# A nanobody against the transcription factor Pcc1

Target, Pcc1 from Methanomicrobiales: MRHEALFRFRSAHAEPLFHAVCPEMEGECNPRSKATCLLEPPDTLILAVHAADIAALRASLNMWLRLILVAEEMQELLNNQETIQ

Starting nanobody, numbered sequentially along the chain: DVQLVESGGGLVQAGGSLRVSCAASGRTDDIFLMGWFRQAPGKEREFVAAILWLDGTTYYADSVKGRFTISRDSAKNTVYLQMNSLKPEDTAVYYCAASVRPSVPSYDAEGEYNYWGQGTQVTVSS

Folding the sequences together gives this model.
């Protein structure tokens, strides 16, 4: 595939983010894009996306970045549950 | 269906240098990670170095940091391991490995690598 992007997410939650998001890449059915990810201990998640064209790249990035954002927000909520009274 | 062929092994004196190469052929489009492992006689195979194919990011075992350099030539689908300041304990069969898995939790775990070469012997004499 002719278009590629690589993102590094530095987060204290990198390992749970990996487990929340990256297994879905095993079932990816999109013929125009492919996502891969790597956990770089202790604090970094790598996302790589390969796509046939720019539109496919944008669509794939939008989807995976949204999933990572949601997963990170959930981890932050779990960690900050005590201070709101 | 990826074939990996190592070359460049041999005998070298302690303190010397050697470069080993690994050429990939076949279905190479899906290679995400390539690396080197080594196995000394009577020991388990251990991680040496890996390179992320997309951007060239490198990873090293602590025992080889500062002495070994992994690199690539993406036009030739070839990865190299430059080994400097060699020690007798570096004596091993060096194996090239490639991963095509979409999610890799541990770049240093041999189970994450789908394809393996036959190995090349590196011998470091005192």
């Amino acid at each position: 595939m002719r278009h590629e992007a690589l993102f590094r997410f530095r987060s204290a939650h990198a390992e749970p983010l990996f487990h929340a998001v990256c297994p879905e890449m095993e079932g990816e059915c999109n013929p125009r894009s492919k996502a891969t990810c790597l956990l770089e201990p202790p604090d970094t998640l790598i996302l790589a996306v390969h796509a046939a064209d720019i539109a496919a790249l944008r669509a794939s990035l939008n989807m995976w970045l949204r999933l990572i954002l949601v997963a990170e927000e959930m981890q932050e909520l779990l960690n900050n549950q005590e201070t709101i009274q | 269906d990826v074939q990996l062929v190592e070359s460049g092994g041999g005998l070298v004196q302690a303190g010397g240098s050697l470069r080993v190469s690994c050429a990939a052929s076949g279905r190479t489009d899906d290679i995400f990670l390539m690396g080197w492992f080594r196995q000394a006689p009577g020991k388990e195979r251990e991680f040496v170095a890996a390179i992320l194919w997309l951007d060239g990011t490198t990873y090293y075992a602590d025992s080889v940091k500062g002495r070994f350099t992994i690199s690539r030539d993406s036009a030739k689908n070839t990865v190299y391991l430059q080994m400097n300041s060699l020690k007798p304990e570096d004596t091993a069969v060096y194996y090239c490995a490639a991963s095509v898995r979409p999610s890799v939790p541990s770049y240093d775990a041999e189970g994450e690598y789908n394809y393996w070469g036959q190995g090349t012997q590196v011998t470091v004499s005192s």

The structures came from modelling, and every effect on binding was predicted from those models, not measured.

## CDR2 on the strands, CDR3 on the helix

The first variant, D30Y+L54G+T57R, ranked far worse than the starting design. In that baseline, binder Asp30 formed a salt bridge with target Lys34, Leu54 lay against target Glu4 and Leu6, and Thr57 hydrogen-bonded to target Arg8. The variant could not be placed reliably, though removing a hydrophobic side chain and putting arginine beside arginine were both plausible liabilities.

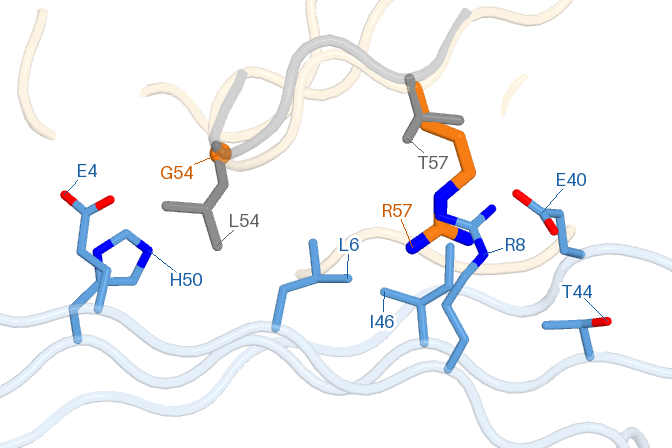
T57R and L54G laid onto the baseline pose near target Glu4, Leu6 and Arg8, with old side chains gray, new ones orange and target residues blue. Throughout, dashed lines are the polar contacts of just the one model drawn; the description keeps to bonds found in a majority of the models.

S103A+Y107L gave a predicted gain and became the baseline. Binder Ala103 gave up the serine's hydrogen bond to target Glu26 but stayed against Phe18 and Cys22, a helical patch that may suit a small nonpolar group. Leu107 settled on target Leu38, which the tyrosine had only grazed. Either edit could have been responsible.

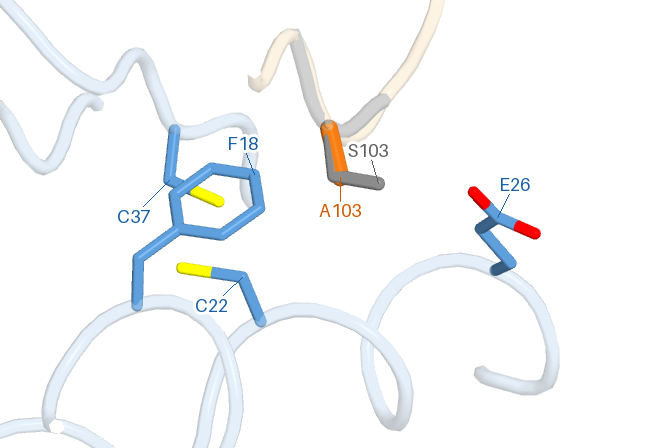
S103A beside target Phe18, Cys22 and Glu26.

With L54I+T57Y+A103L, predicted affinity was far lower. No dependable pose emerged. The edits reshaped the binder's contact with target Glu4 and Leu6, replaced its threonine partner for Arg8 and added bulk against the helix, so there were several possible causes.

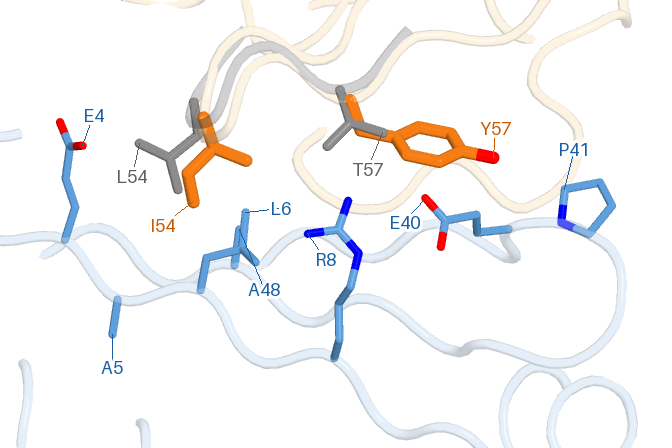
L54I and T57Y laid onto the baseline pose near target Glu4, Leu6 and Arg8.

A103F+P105T ranked worse. Binder Phe103 reached beyond target Phe18 and Cys22 to Pro23, Glu26 and Cys37, while Thr105 kept the proline's contact with Phe18, and binder Thr57 leaned onto target Arg8. The broader footprint did not pay, perhaps because the ring crowded the helix or because CDR3 lost the proline's stiffness.

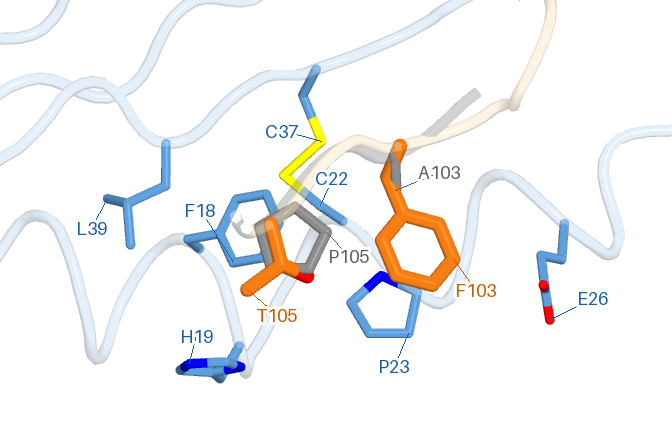
A103F and P105T near target Phe18, Cys22, Pro23 and Glu26.

## The strand edge at target Cys37

D30W+V104L left predicted affinity about unchanged, and the baseline stood. Binder Trp30 covered target Met1 and Lys34, where the aspartate had made only glancing contact in this baseline. Leu104 kept the valine's contact with target Leu38 and its backbone hydrogen bonds to Cys37 and Leu39. Those bonds use main-chain atoms, which probably explains the tolerance. Nearby, binder Phe32 traded target Cys37 for Ala48, and the backbone of binder Val100 bonded to target Lys34.

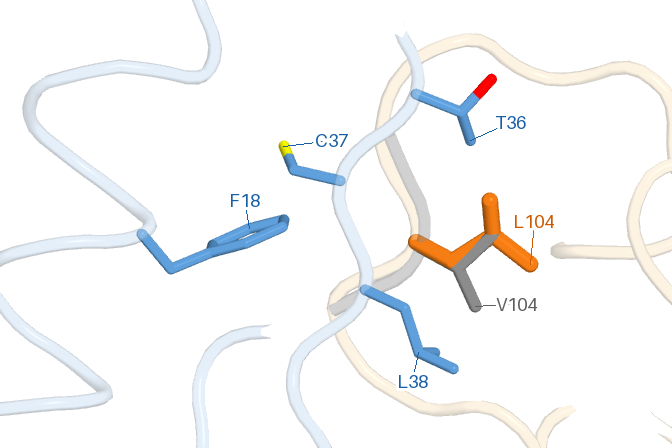
V104L beside target Thr36, Cys37 and Leu38.

L54E+P105F brought a large predicted loss. The model found no convincing placement to compare with the old contacts. Glutamate at binder position 54 would have faced acidic Glu4 and nonpolar Leu6 on the target, an unpromising match, while phenylalanine replaced the compact proline against target Phe18.

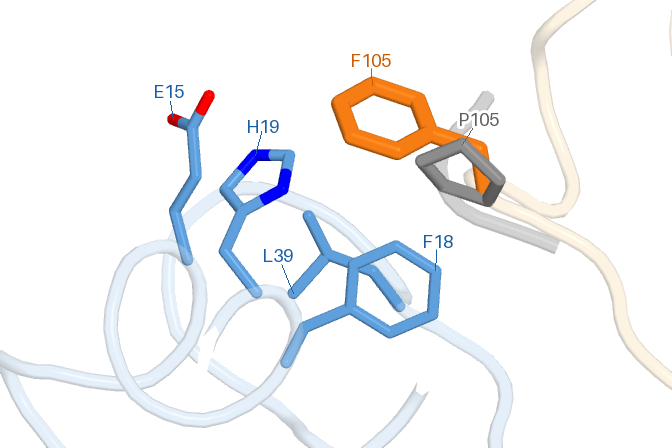
P105F near target Glu15, Phe18, His19 and Leu39.

The modelled interface deteriorated sharply with D55E+L107A. Binder Glu55 still touched target Leu6 but lost the salt bridge to Arg8, and binder Thr57 lost its hydrogen bond to the same arginine. Ala107 remained against target Leu38, with less side chain to offer. Since the charge was conserved, the shorter reach of aspartate seemed to matter for holding Arg8.

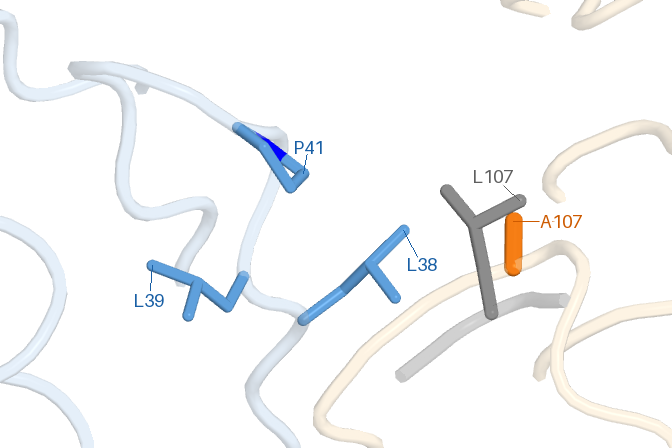
L107A near target Leu38, Leu39 and Pro41.

P102F+P105T ranked worse than the baseline. Binder Phe102 preserved the backbone bond to target Cys37 and the contact with Glu26, but left Met25 for Lys34. Thr105 again stayed on target Phe18. Replacing both prolines may have loosened the loop, and leaving the nonpolar methionine may have added to the cost.

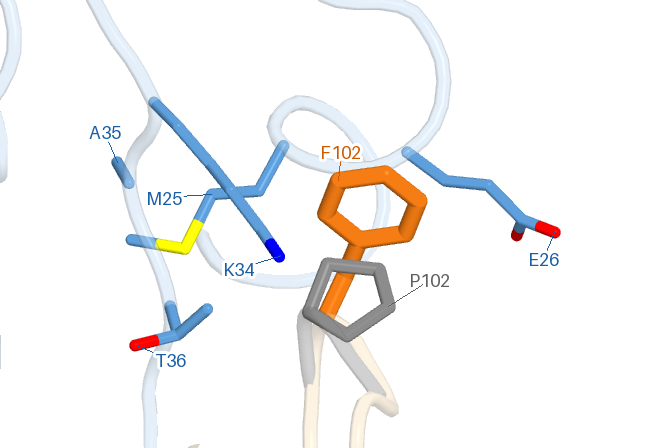
P102F near target Met25, Glu26 and Lys34.

## CDR1 and target Lys34

Predicted affinity was higher with F32L+T58P, which was carried forward as the baseline. Binder Phe32 had rested on target Thr36, Cys37 and Leu38, whereas leucine only brushed the first two, and neighbouring Leu33 took up the Leu38 contact. Binder Leu54 slipped off target Glu4, and position 58 had no lasting contact before or after. The contacts did not explain the gain, which may have reflected a change in loop shape.

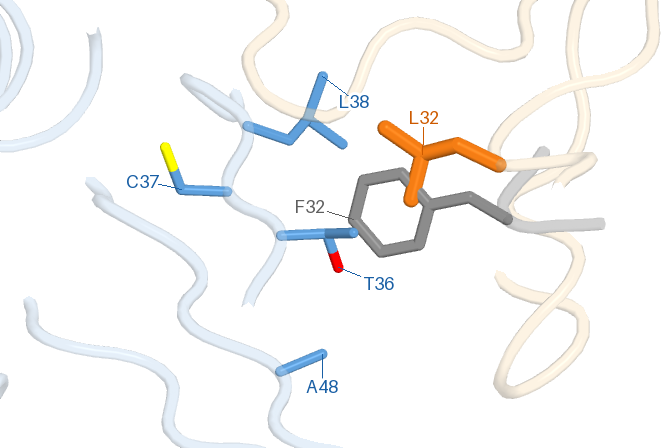
F32L near target Thr36, Cys37 and Leu38.

D30H+V100F ranked about level with the baseline and was not kept. Binder His30 exchanged the aspartate's salt bridge with target Lys34 for packing against Met1, Lys34 and His50, and binder Leu54 returned to target Glu4. Neither residue at position 100 engaged the target steadily. The salt bridge therefore looked replaceable.

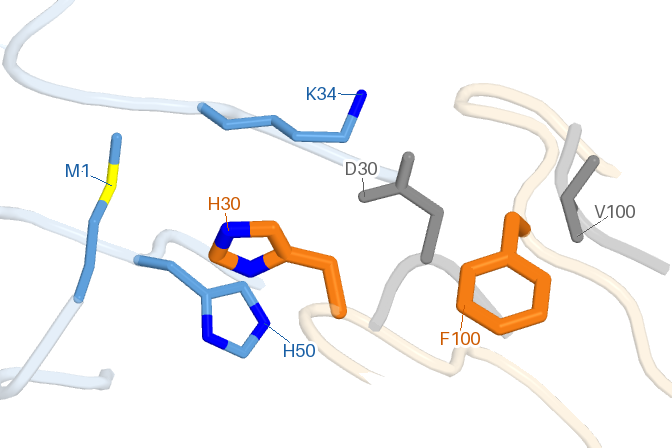
D30H and V100F, with target Met1, Lys34 and His50.

For D30Y+L52F+P105Y, the predicted loss was large. The pose was too uncertain to interpret. Aromatic rings had replaced the binder's salt bridge to target Lys34, a leucine lying loosely by target Arg8, Leu38 and Ile46, and the proline on target Phe18. Because other rings had been tolerated at position 30, the latter two edits were the likelier causes.

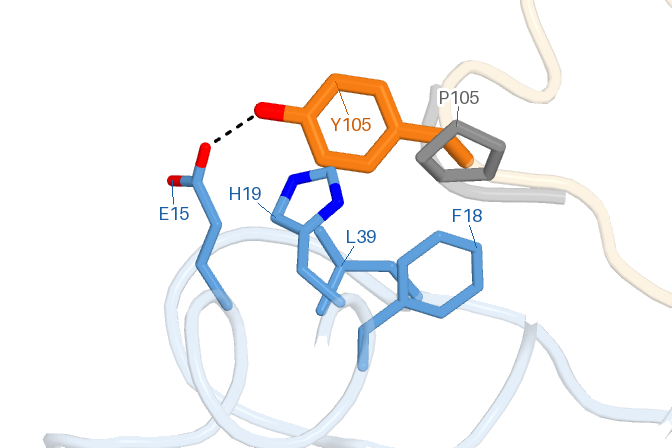
P105Y near target Glu15, Phe18, His19 and Leu39.

## Target Leu38 and the surrounding surface

Y59F+L107W ranked far worse. Binder Tyr59 had lain against target Glu40 and hydrogen-bonded to it through a hydroxyl that phenylalanine lacks. Tryptophan demanded more room where Leu107 had met target Leu38 and Pro41. With no trustworthy pose, the two effects could not be separated.

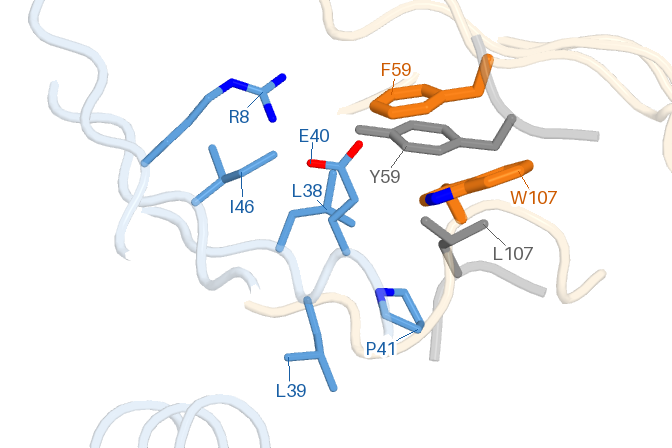
Y59F and L107W near target Leu38, Glu40 and Pro41.

L54Y+L107T also had far lower predicted affinity. Its placement was unresolved too. Both edits removed binder leucines from nonpolar target surface, at Leu6 for position 54 and at Leu38 and Pro41 for position 107. Tyrosine may have been too large for the first site, or threonine too short and polar for the second.

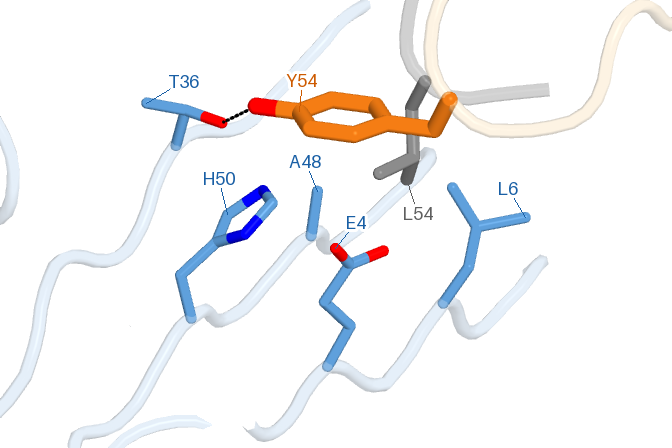
L54Y near target Glu4, Leu6 and His50.

With L52F+A103V, the modelled interface deteriorated badly. No clear binding arrangement remained. Binder Leu52 had been only loosely engaged, but that need not have meant room for a ring between target Arg8, Leu38 and Ile46. Valine may also have crowded target Phe18 and Cys22, consistent with the losses that accompanied leucine and phenylalanine at position 103.

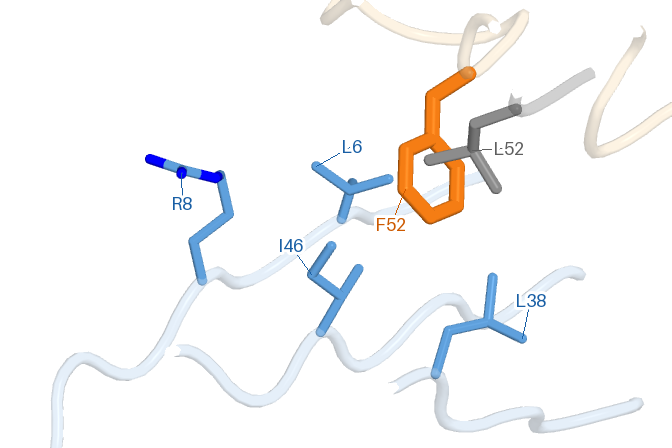
L52F among target Leu6, Arg8, Leu38 and Ile46.

Y59N+P105F produced a large predicted loss. Yet binder Asn59 retained both the contact and the hydrogen bond with target Glu40, and Phe105 spread from target Phe18 to Glu15, His19 and Leu39. Binder Leu52, Leu54 and Thr57 also gained contacts, with target Ile46, Glu4 and Arg8 respectively. None of this accounted for the result, although losing the tyrosine ring or the proline's constraint might have.

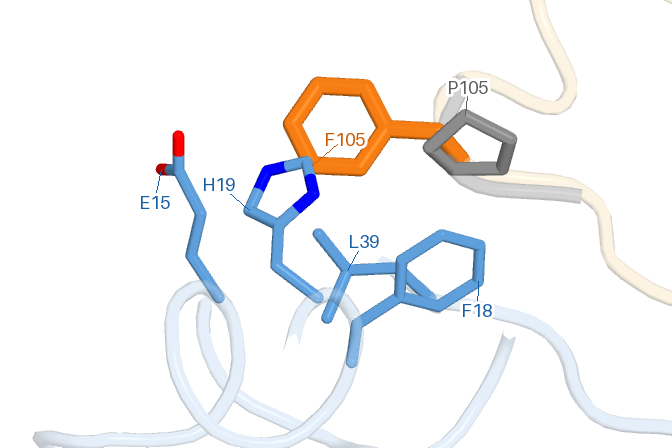
P105F against target Glu15, Phe18, His19 and Leu39.

## The CDR3 flanks and target Arg8

D30H+R101G+L107Y ranked better and became the baseline. Binder His30 lay against target Met1 and Lys34 in place of the salt bridge. Gly101 gave up the arginine's salt bridge to target Glu26 and just skimmed Thr36. The restored Tyr107 touched target Pro41 but not Leu38. Elsewhere, binder Leu32 closed onto target Thr36, and Leu52 onto Leu6 and Ile46. Glycine may have let the loops seat more closely, but no variant isolated it.

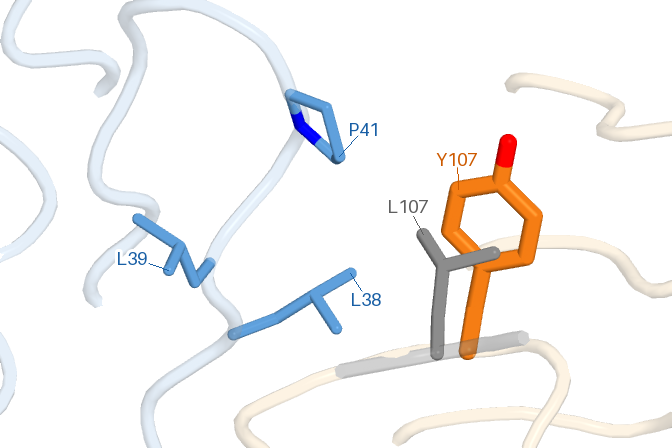
L107Y near target Leu38, Leu39 and Pro41.

Predicted affinity was much lower for L54G+Y59M. The variant lacked a credible pose. Glycine removed the binder side chain spanning target Glu4, Leu6 and His50, while methionine replaced a tyrosine that had covered target Leu38 and hydrogen-bonded to Glu40. Either could have weakened the modelled hold of CDR2 on the strands.

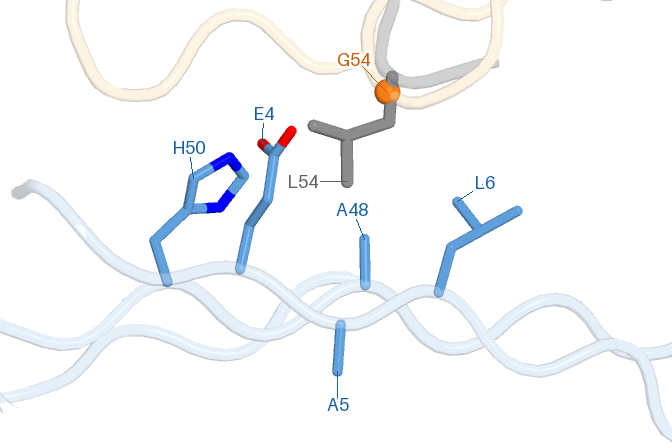
L54G near target Glu4, Leu6 and His50.

D55N+P105V ranked far worse. Neutral binder Asn55 stayed on target Leu6 but lost the salt bridge to Arg8. As with glutamate there, the Thr57 hydrogen bond disappeared too, suggesting that aspartate organized this polar cluster. Binder Leu52 also left target Ile46. Val105 added target Leu39 to its Phe18 contact and Tyr107 reached target Leu38, without compensating.

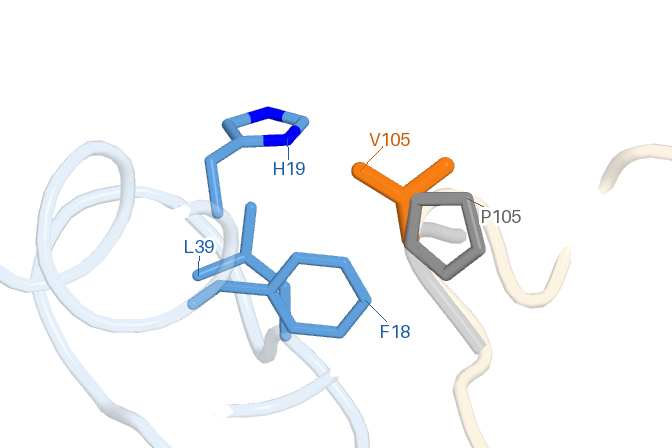
P105V near target Phe18, His19 and Leu39.

## The whole interface

The best design was the D30H+R101G+L107Y variant, which differed from the start by D30H+F32L+T58P+R101G+S103A. It ranked far better than the starting nanobody, with moderate confidence in its modelled interface.

Final sequence: DVQLVESGGGLVQAGGSLRVSCAASGRTDHILLMGWFRQAPGKEREFVAAILWLDGTPYYADSVKGRFTISRDSAKNTVYLQMNSLKPEDTAVYYCAASVGPAVPSYDAEGEYNYWGQGTQVTVSS

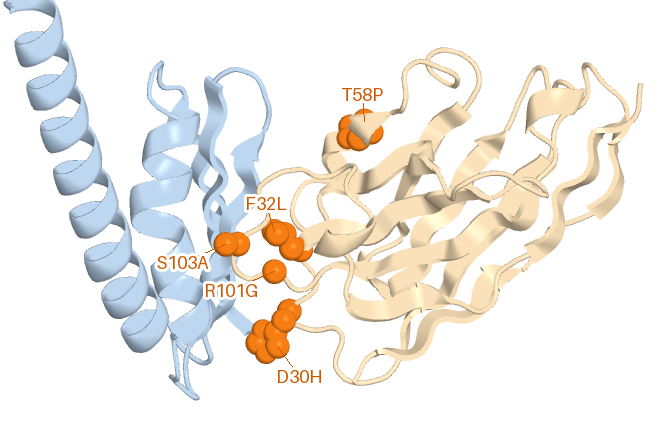
The final complex, with the target pale blue, the binder pale orange and side chains that differ from the start as orange spheres.

The predictions favored a compact CDR3, with the backbones of Pro102 and Val104 paired to the target strand at Cys37 and Leu39. Against the target helix they favored proline at 102 by Met25, a small residue at 103 by Phe18 and Cys22, and proline at 105 by Phe18. Leucine or tyrosine at 107 appeared in improved designs.

In CDR2, they favored leucines at 52 and 54 over the target surface around Leu6, Asp55 and Thr57 holding target Arg8, and Tyr59 bonding to target Glu40. CDR1 was more forgiving, accepting histidine at 30 by target Lys34 and leucine at 32 by Thr36. The salt bridges from binder positions 30 and 101 appeared dispensable.

Edits always came in combination, so these preferences remain inferences. The predictions argued against replacing Leu54, Asp55, Tyr59 or Pro105, against extra bulk at 52 or 103, and against assuming that a wider footprint makes a better interface.